# Mutating a nanobody against a ChrR-like cupin domain

The starting design is a 125-residue nanobody (VHH) set against a bacterial ChrR-like cupin domain-containing protein.

Target sequence: MSWHKISYNGETGQGSYILKMEPGAKSLPHKHISYEEFLMLDGELIDPDNKVFKKGDFITFEPGSSHSSYTKTGCLLLVFQRARNEPLEK

Starting nanobody: DVQLVESGGGSVQAGGSLRLSCAASGKISDEYARGWFRQAPGKEREGVAAGLWMLFLTYYADSVKGRFTVSLDNAENTVYLQMNSLKPEDTALYYCAALDGEYDSFTDPDKVAYWGQGTQVTVSS

Residues are numbered sequentially along each chain, not by an antibody scheme. All structures and binding changes here are computed, not measured.

The binder's CDR2 supplies most of the nonpolar contact. Its L52, M54 and L55 surround target W3, while L57 meets target L19, M21 and S27. Binder F56 lies against target L28, H30 and N85 to P87, and pairs its backbone with L28. In CDR1, D30 and E31 form salt bridges with target R84 and K5, respectively. In CDR3, G101 makes a backbone hydrogen bond with target W3, and E102 touches target W3 and H4 and bonds to the K5 backbone.

Each mutant is compared with the baseline, the best design so far. Mutations always refer to the binder.

## L52V + F56S + G101I

When L52V + F56S + G101I is applied, predicted binding weakens sharply. The model cannot place this mutant reliably, so its contacts are unknown. Side chains that met target W3 and H30 shrink, and a branched residue replaces the glycine bonded to W3, but no single mutation can be blamed.

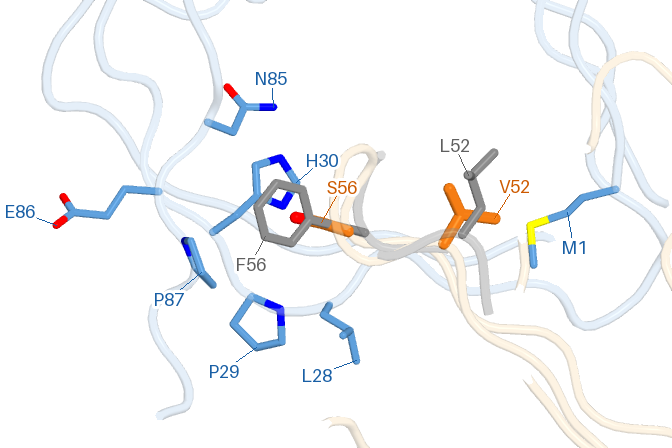
F56S and L52V near target M1, L28, H30 and N85 to P87, with old side chains gray, new ones orange and target residues blue. These views use one predicted model apiece and draw its polar contacts as dashes; the description keeps to bonds found in a majority of the models.

## L57F

L57F is predicted to be affinity-neutral. The ring keeps target M21 and S27 and exchanges L19 for M1 and K26, apparently an even trade.

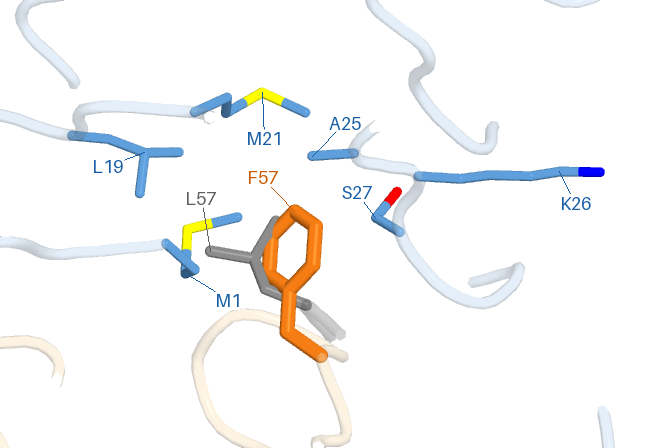
L57F with target M1, L19, M21, K26 and S27.

## Y103L

Y103L is a probable wash for binding. The CDR3 tyrosine has no persistent contact to lose. With leucine, the backbone hydrogen-bonds to target S2 and binder S105 reaches target E22, without evident benefit.

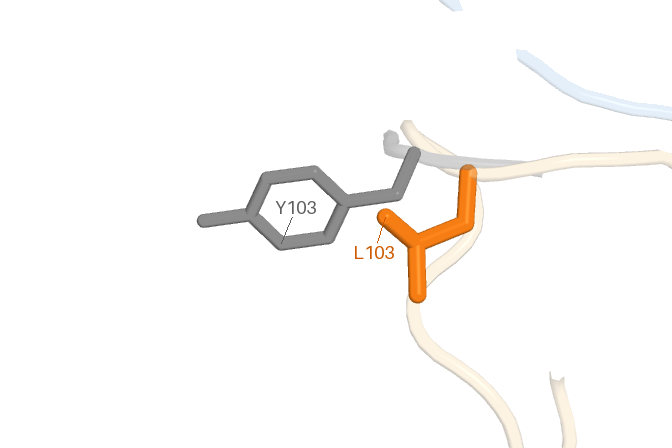
Y103L, with no target residue near enough to be drawn.

## E31D + G51S + E102G

Placed in the baseline, E31D + G51S + E102G shifts predicted binding very unfavorably. No dependable bound structure emerges. The acid paired with target K5 is shortened, the side chain against target W3 and H4 is removed, and a glycine grazing target M1 is enlarged. Any of these could contribute.

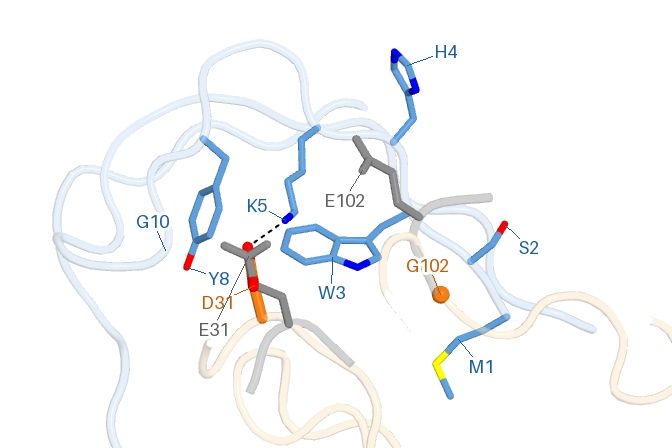
E31D and E102G beside target W3, H4 and K5.

## L52I + M54L + L55V

With L52I + M54L + L55V, binding should persist about unchanged. All three CDR2 residues stay nonpolar and still touch target W3. I52 adds target S2 and V55 adds L19, while binder E102 loses its links to target W3 and K5. The patch seems to tolerate conservative exchanges.

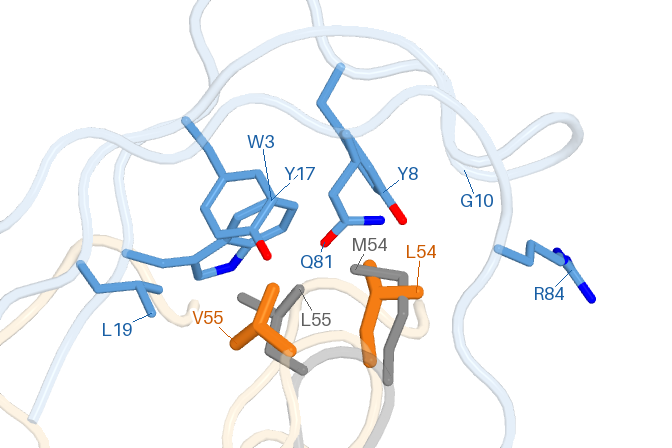
L55V and M54L among target W3, Y8, Y17 and L19.

## G51Y + L55F + E102W

G51Y + L55F + E102W is predicted to be strongly affinity-reducing. The position of the binder becomes uncertain. All three mutations put aromatic rings near the target's N-terminal residues, so crowding is a plausible but unconfirmed cause.

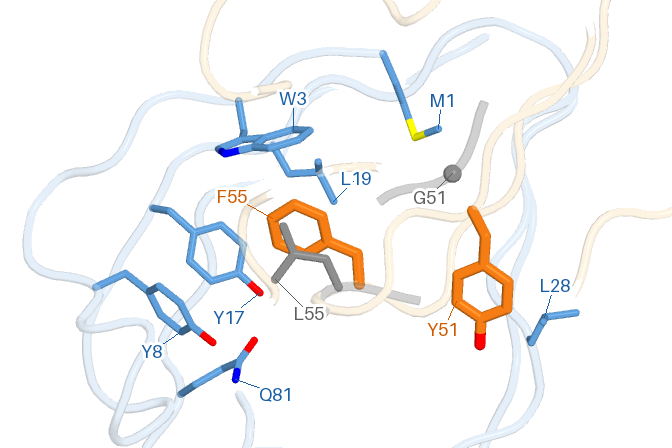
L55F and G51Y near target M1, W3, Y17 and L28.

## L52M

For binding, L52M probably makes little difference. Methionine covers target M1 and W3 as leucine does, in keeping with their similar size and hydrophobicity. Binder M54 gains target R84, while binder E102 lets go of target H4 and K5.

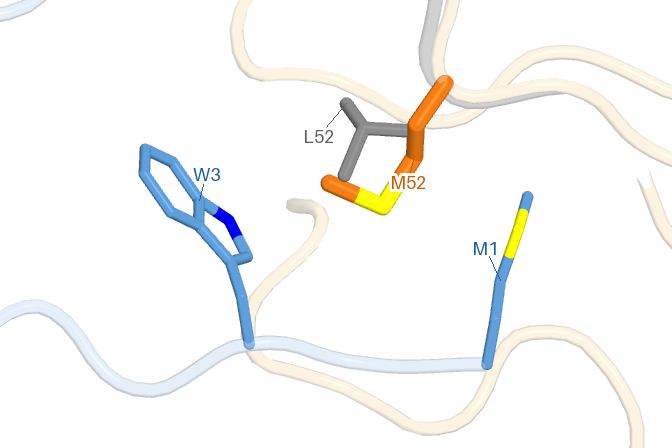
L52M against target M1 and W3.

## T58V + S105L + T107S

T58V + S105L + T107S shifts predicted binding favorably and becomes the baseline. In CDR2, threonine only brushes the target, whereas V58 rests against target K26 and L28 and makes a backbone hydrogen bond with K26. Valine favors extended strands and replaces a hydroxyl with a methyl, which may suit this strand edge.

Neither L105 nor S107 in CDR3 holds a lasting contact. Elsewhere, binder L57 and D104 gain target M1 and binder Y59 gains A25, while E102 leaves target W3 and H4. V58 offers the most direct explanation, but it is not tested alone.

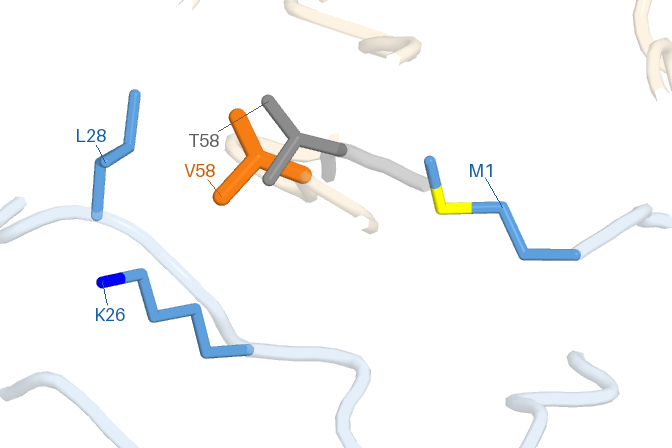
T58V with target M1, K26 and L28.

## L52K

When L52K is introduced, binding should weaken. Lysine gives up target W3 to lie along M1 and S2, hydrogen-bonding to the M1 backbone. The backbone bonds from binder E31 and G101 to target W3 also disappear. A charge seems poorly suited to this nonpolar patch, despite the new bond.

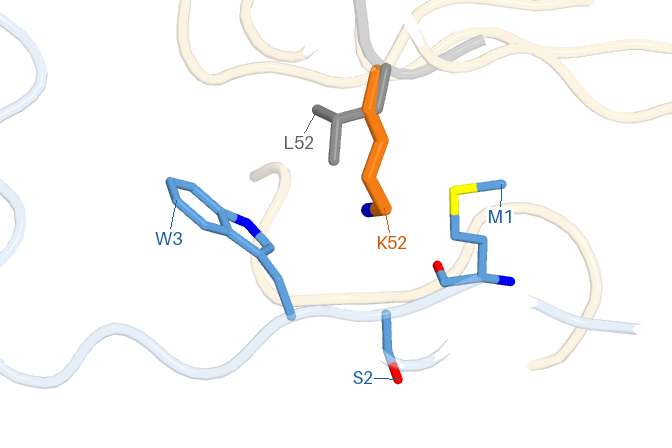
L52K beside target M1, S2 and W3.

## F56Y

The prediction for F56Y is affinity-neutral. Tyrosine preserves the ring's contacts with target H30 and N85 to P87. Its added hydrogen bond to the N85 backbone may merely replace one with water.

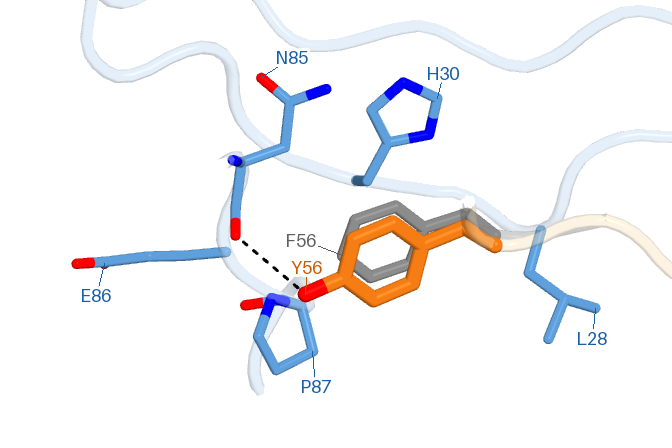
F56Y with target L28, H30 and N85 to P87.

## F56G

F56G is a likely wash for binding. Glycine gives up all the ring's contacts but keeps the backbone hydrogen bond with target L28. The main chain here may therefore matter more than the side chain, and lost ring contacts alone are unlikely to explain the result of L52V + F56S + G101I.

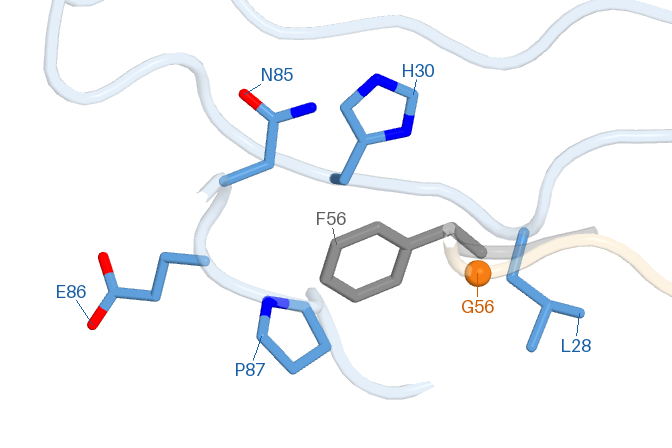
F56G with target L28, H30 and N85 to P87.

## L57I

L57I leaves predicted binding about where it was. Isoleucine touches the same target residues as leucine: M1, L19, M21 and S27. Together with L57F, this suggests that the site accepts several nonpolar shapes.

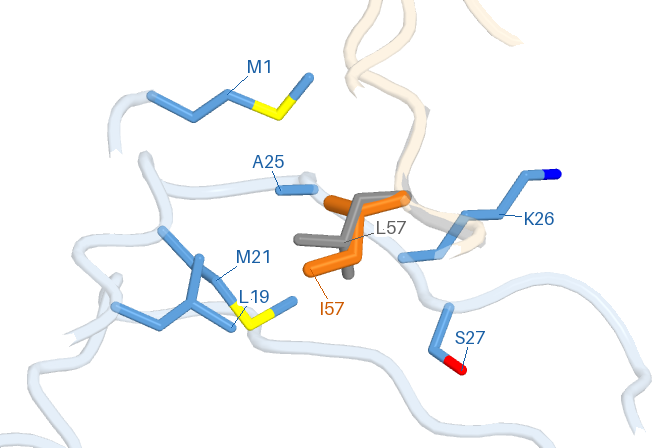
L57I among target M1, L19, M21 and S27.

## L55D

Under L55D, binding should remain much the same. Aspartate loses target W3 but stays against Y17 and hydrogen-bonds to it, while binder M54 also reaches that tyrosine. These gains may offset the loss, so position 55 need not be hydrophobic.

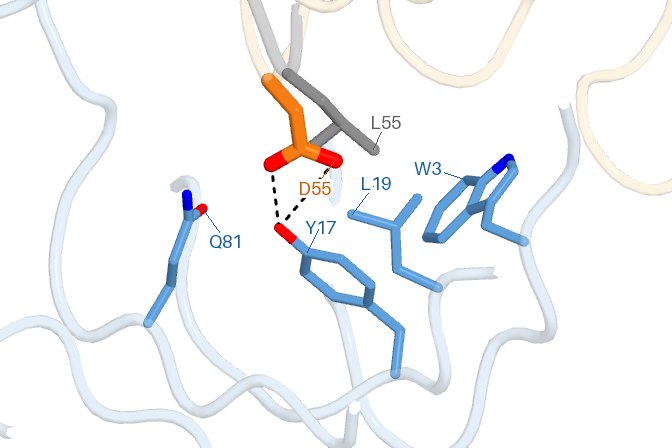
L55D near target W3, Y17, L19 and Q81.

## G101F

G101F is predicted to be affinity-enhancing and is carried forward. Glycine offers only its backbone bond with target W3. Phenylalanine keeps that bond and adds contact with target M1, S2, W3 and L19, probably burying nonpolar surface that glycine cannot cover. The gain comes even though binder L52 loses target W3 and binder L57 loses M21.

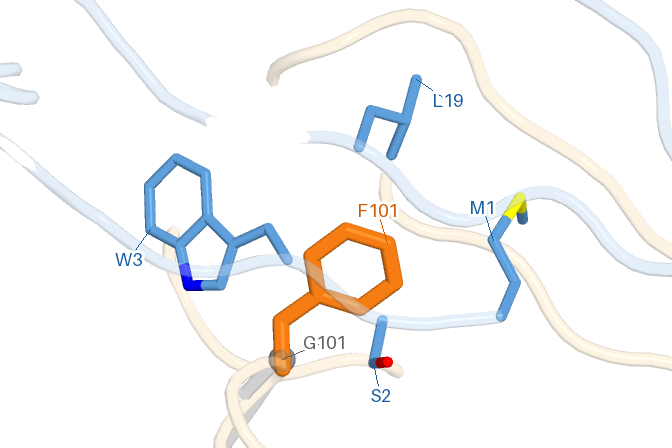
G101F against target M1, S2, W3 and L19.

## L57E + Y59V + D104E

L57E + Y59V + D104E is a probable severe impairment to binding. E57 bonds to the backbone of target S27 but loses L19. V59 gives up the tyrosine's contacts with target M1 and A25. E104 loses its hydrogen bond to target M1 while staying near the like charge of E22. Binder F101 also slips off target M1 and L19. The nonpolar patch appears to loosen, though the individual effects cannot be separated.

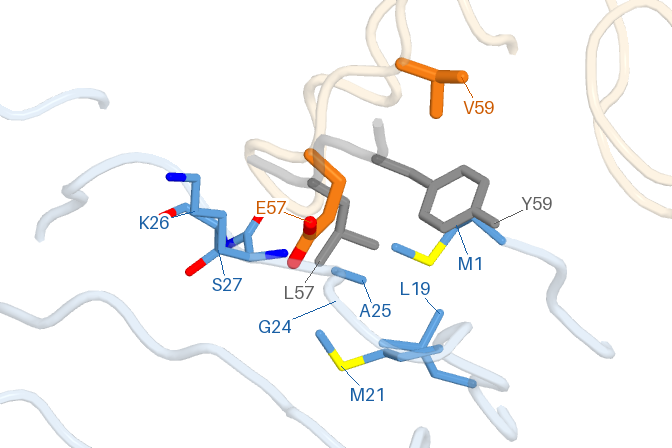
L57E and Y59V near target M1, L19, A25 and S27.

## W53F + M54S + F101G

W53F + M54S + F101G moves predicted binding in an unfavorable direction. Position 53 loses only a glancing contact with target L28, but S54 abandons target W3, Y8 and R84, and G101 retains just its backbone bond. Undoing G101F probably accounts for at least part of the decline.

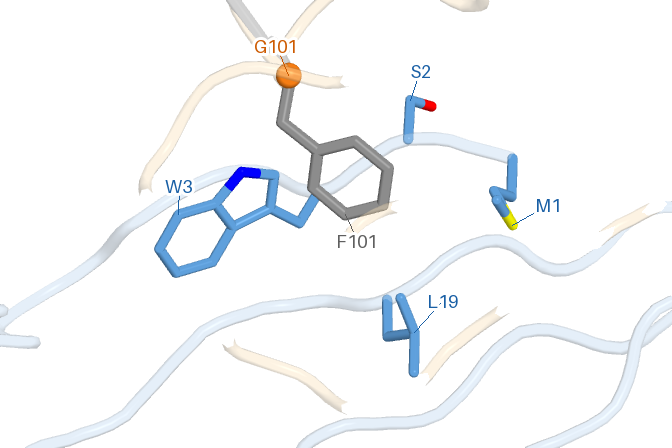
F101G beside target M1, S2, W3 and L19.

## L52F

When L52F is applied, binding should strengthen, and this mutant becomes the baseline. With F101 present, L52 has no sustained target contact. The larger phenylalanine reaches target W3 again, and binder Y59 gains target G24. Placing an aromatic ring against the tryptophan is the likely benefit.

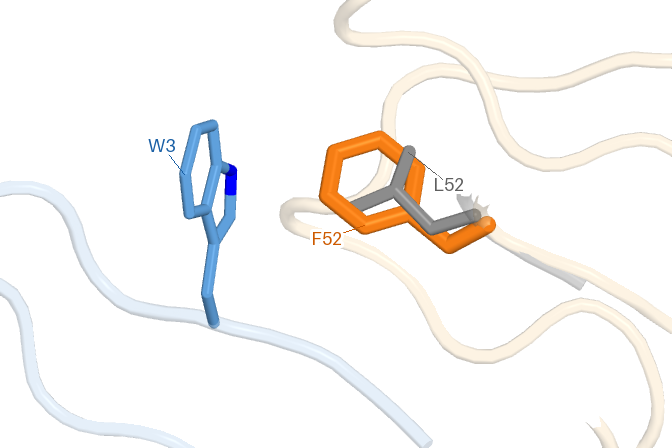
L52F against target W3.

## E31K

E31K is computed to be affinity-reducing. Glutamate lies against target W3 and K5 and forms a salt bridge with K5, whereas lysine keeps none of these contacts. Replacing an opposite charge with a like one probably drives the side chain away.

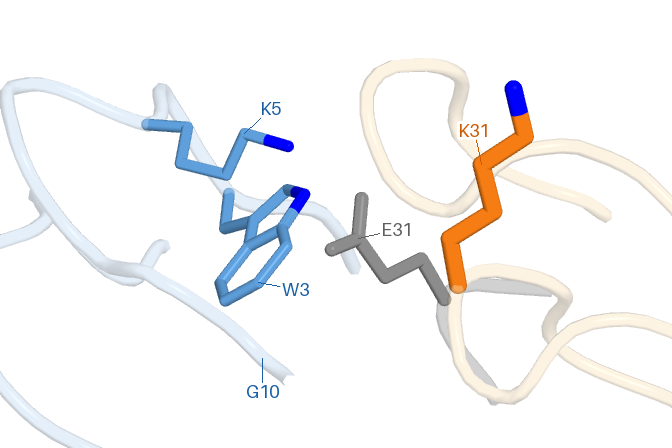
E31K near target W3, K5 and G10.

## L55F

L55F on its own is a probable major impairment to binding. The ring keeps target W3 and Y17 and adds Y8, but binder Y59 loses target M1 and G24, and binder F101 loses L19. Since valine and aspartate are tolerated here, the extra bulk may be displacing the rest of the interface. The same effect could contribute in G51Y + L55F + E102W.

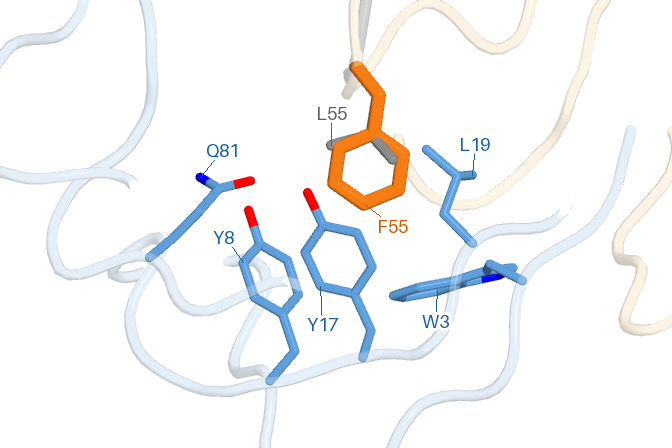
L55F among target W3, Y8, Y17 and L19.

## The resulting design

The best design carries L52F + T58V + G101F + S105L + T107S. It is predicted to bind far better than the start, with a confidently modelled interface.

Final nanobody: DVQLVESGGGSVQAGGSLRLSCAASGKISDEYARGWFRQAPGKEREGVAAGFWMLFLVYYADSVKGRFTVSLDNAENTVYLQMNSLKPEDTALYYCAALDFEYDLFSDPDKVAYWGQGTQVTVSS

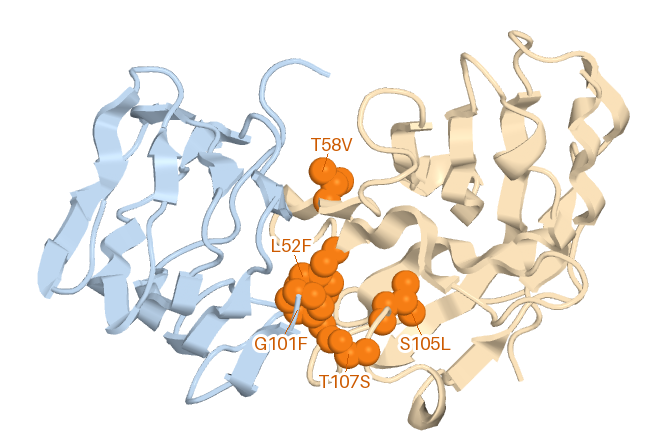
The whole final complex, with the target pale blue, the binder pale orange and side chains that differ from the start as orange spheres.

## What this target wants from a binder

The predictions favor nonpolar coverage of target W3 and nearby M1 and L19. Phenylalanine at binder positions 101 and 52 gives the clearest individual gains, with M54 alongside. Position 57 accepts leucine, isoleucine or phenylalanine, while position 55 suits a small or medium side chain.

Backbone hydrogen bonds run from binder 56, 58 and 101 to target L28, K26 and W3, respectively. Valine is the favored residue at 58, though only tested with other mutations, and the side chain at 56 appears dispensable. Binder E31 is best kept opposite target K5. The salt bridge from binder D30 to target R84 persists but is never tested.

The predictions argue against lysine at binder 31 or 52, phenylalanine at 55, and changing L57, Y59 and D104 together in a way that uncovers target M1 and L19. An added contact or hydrogen bond does not by itself improve predicted binding, especially when neighboring contacts are lost.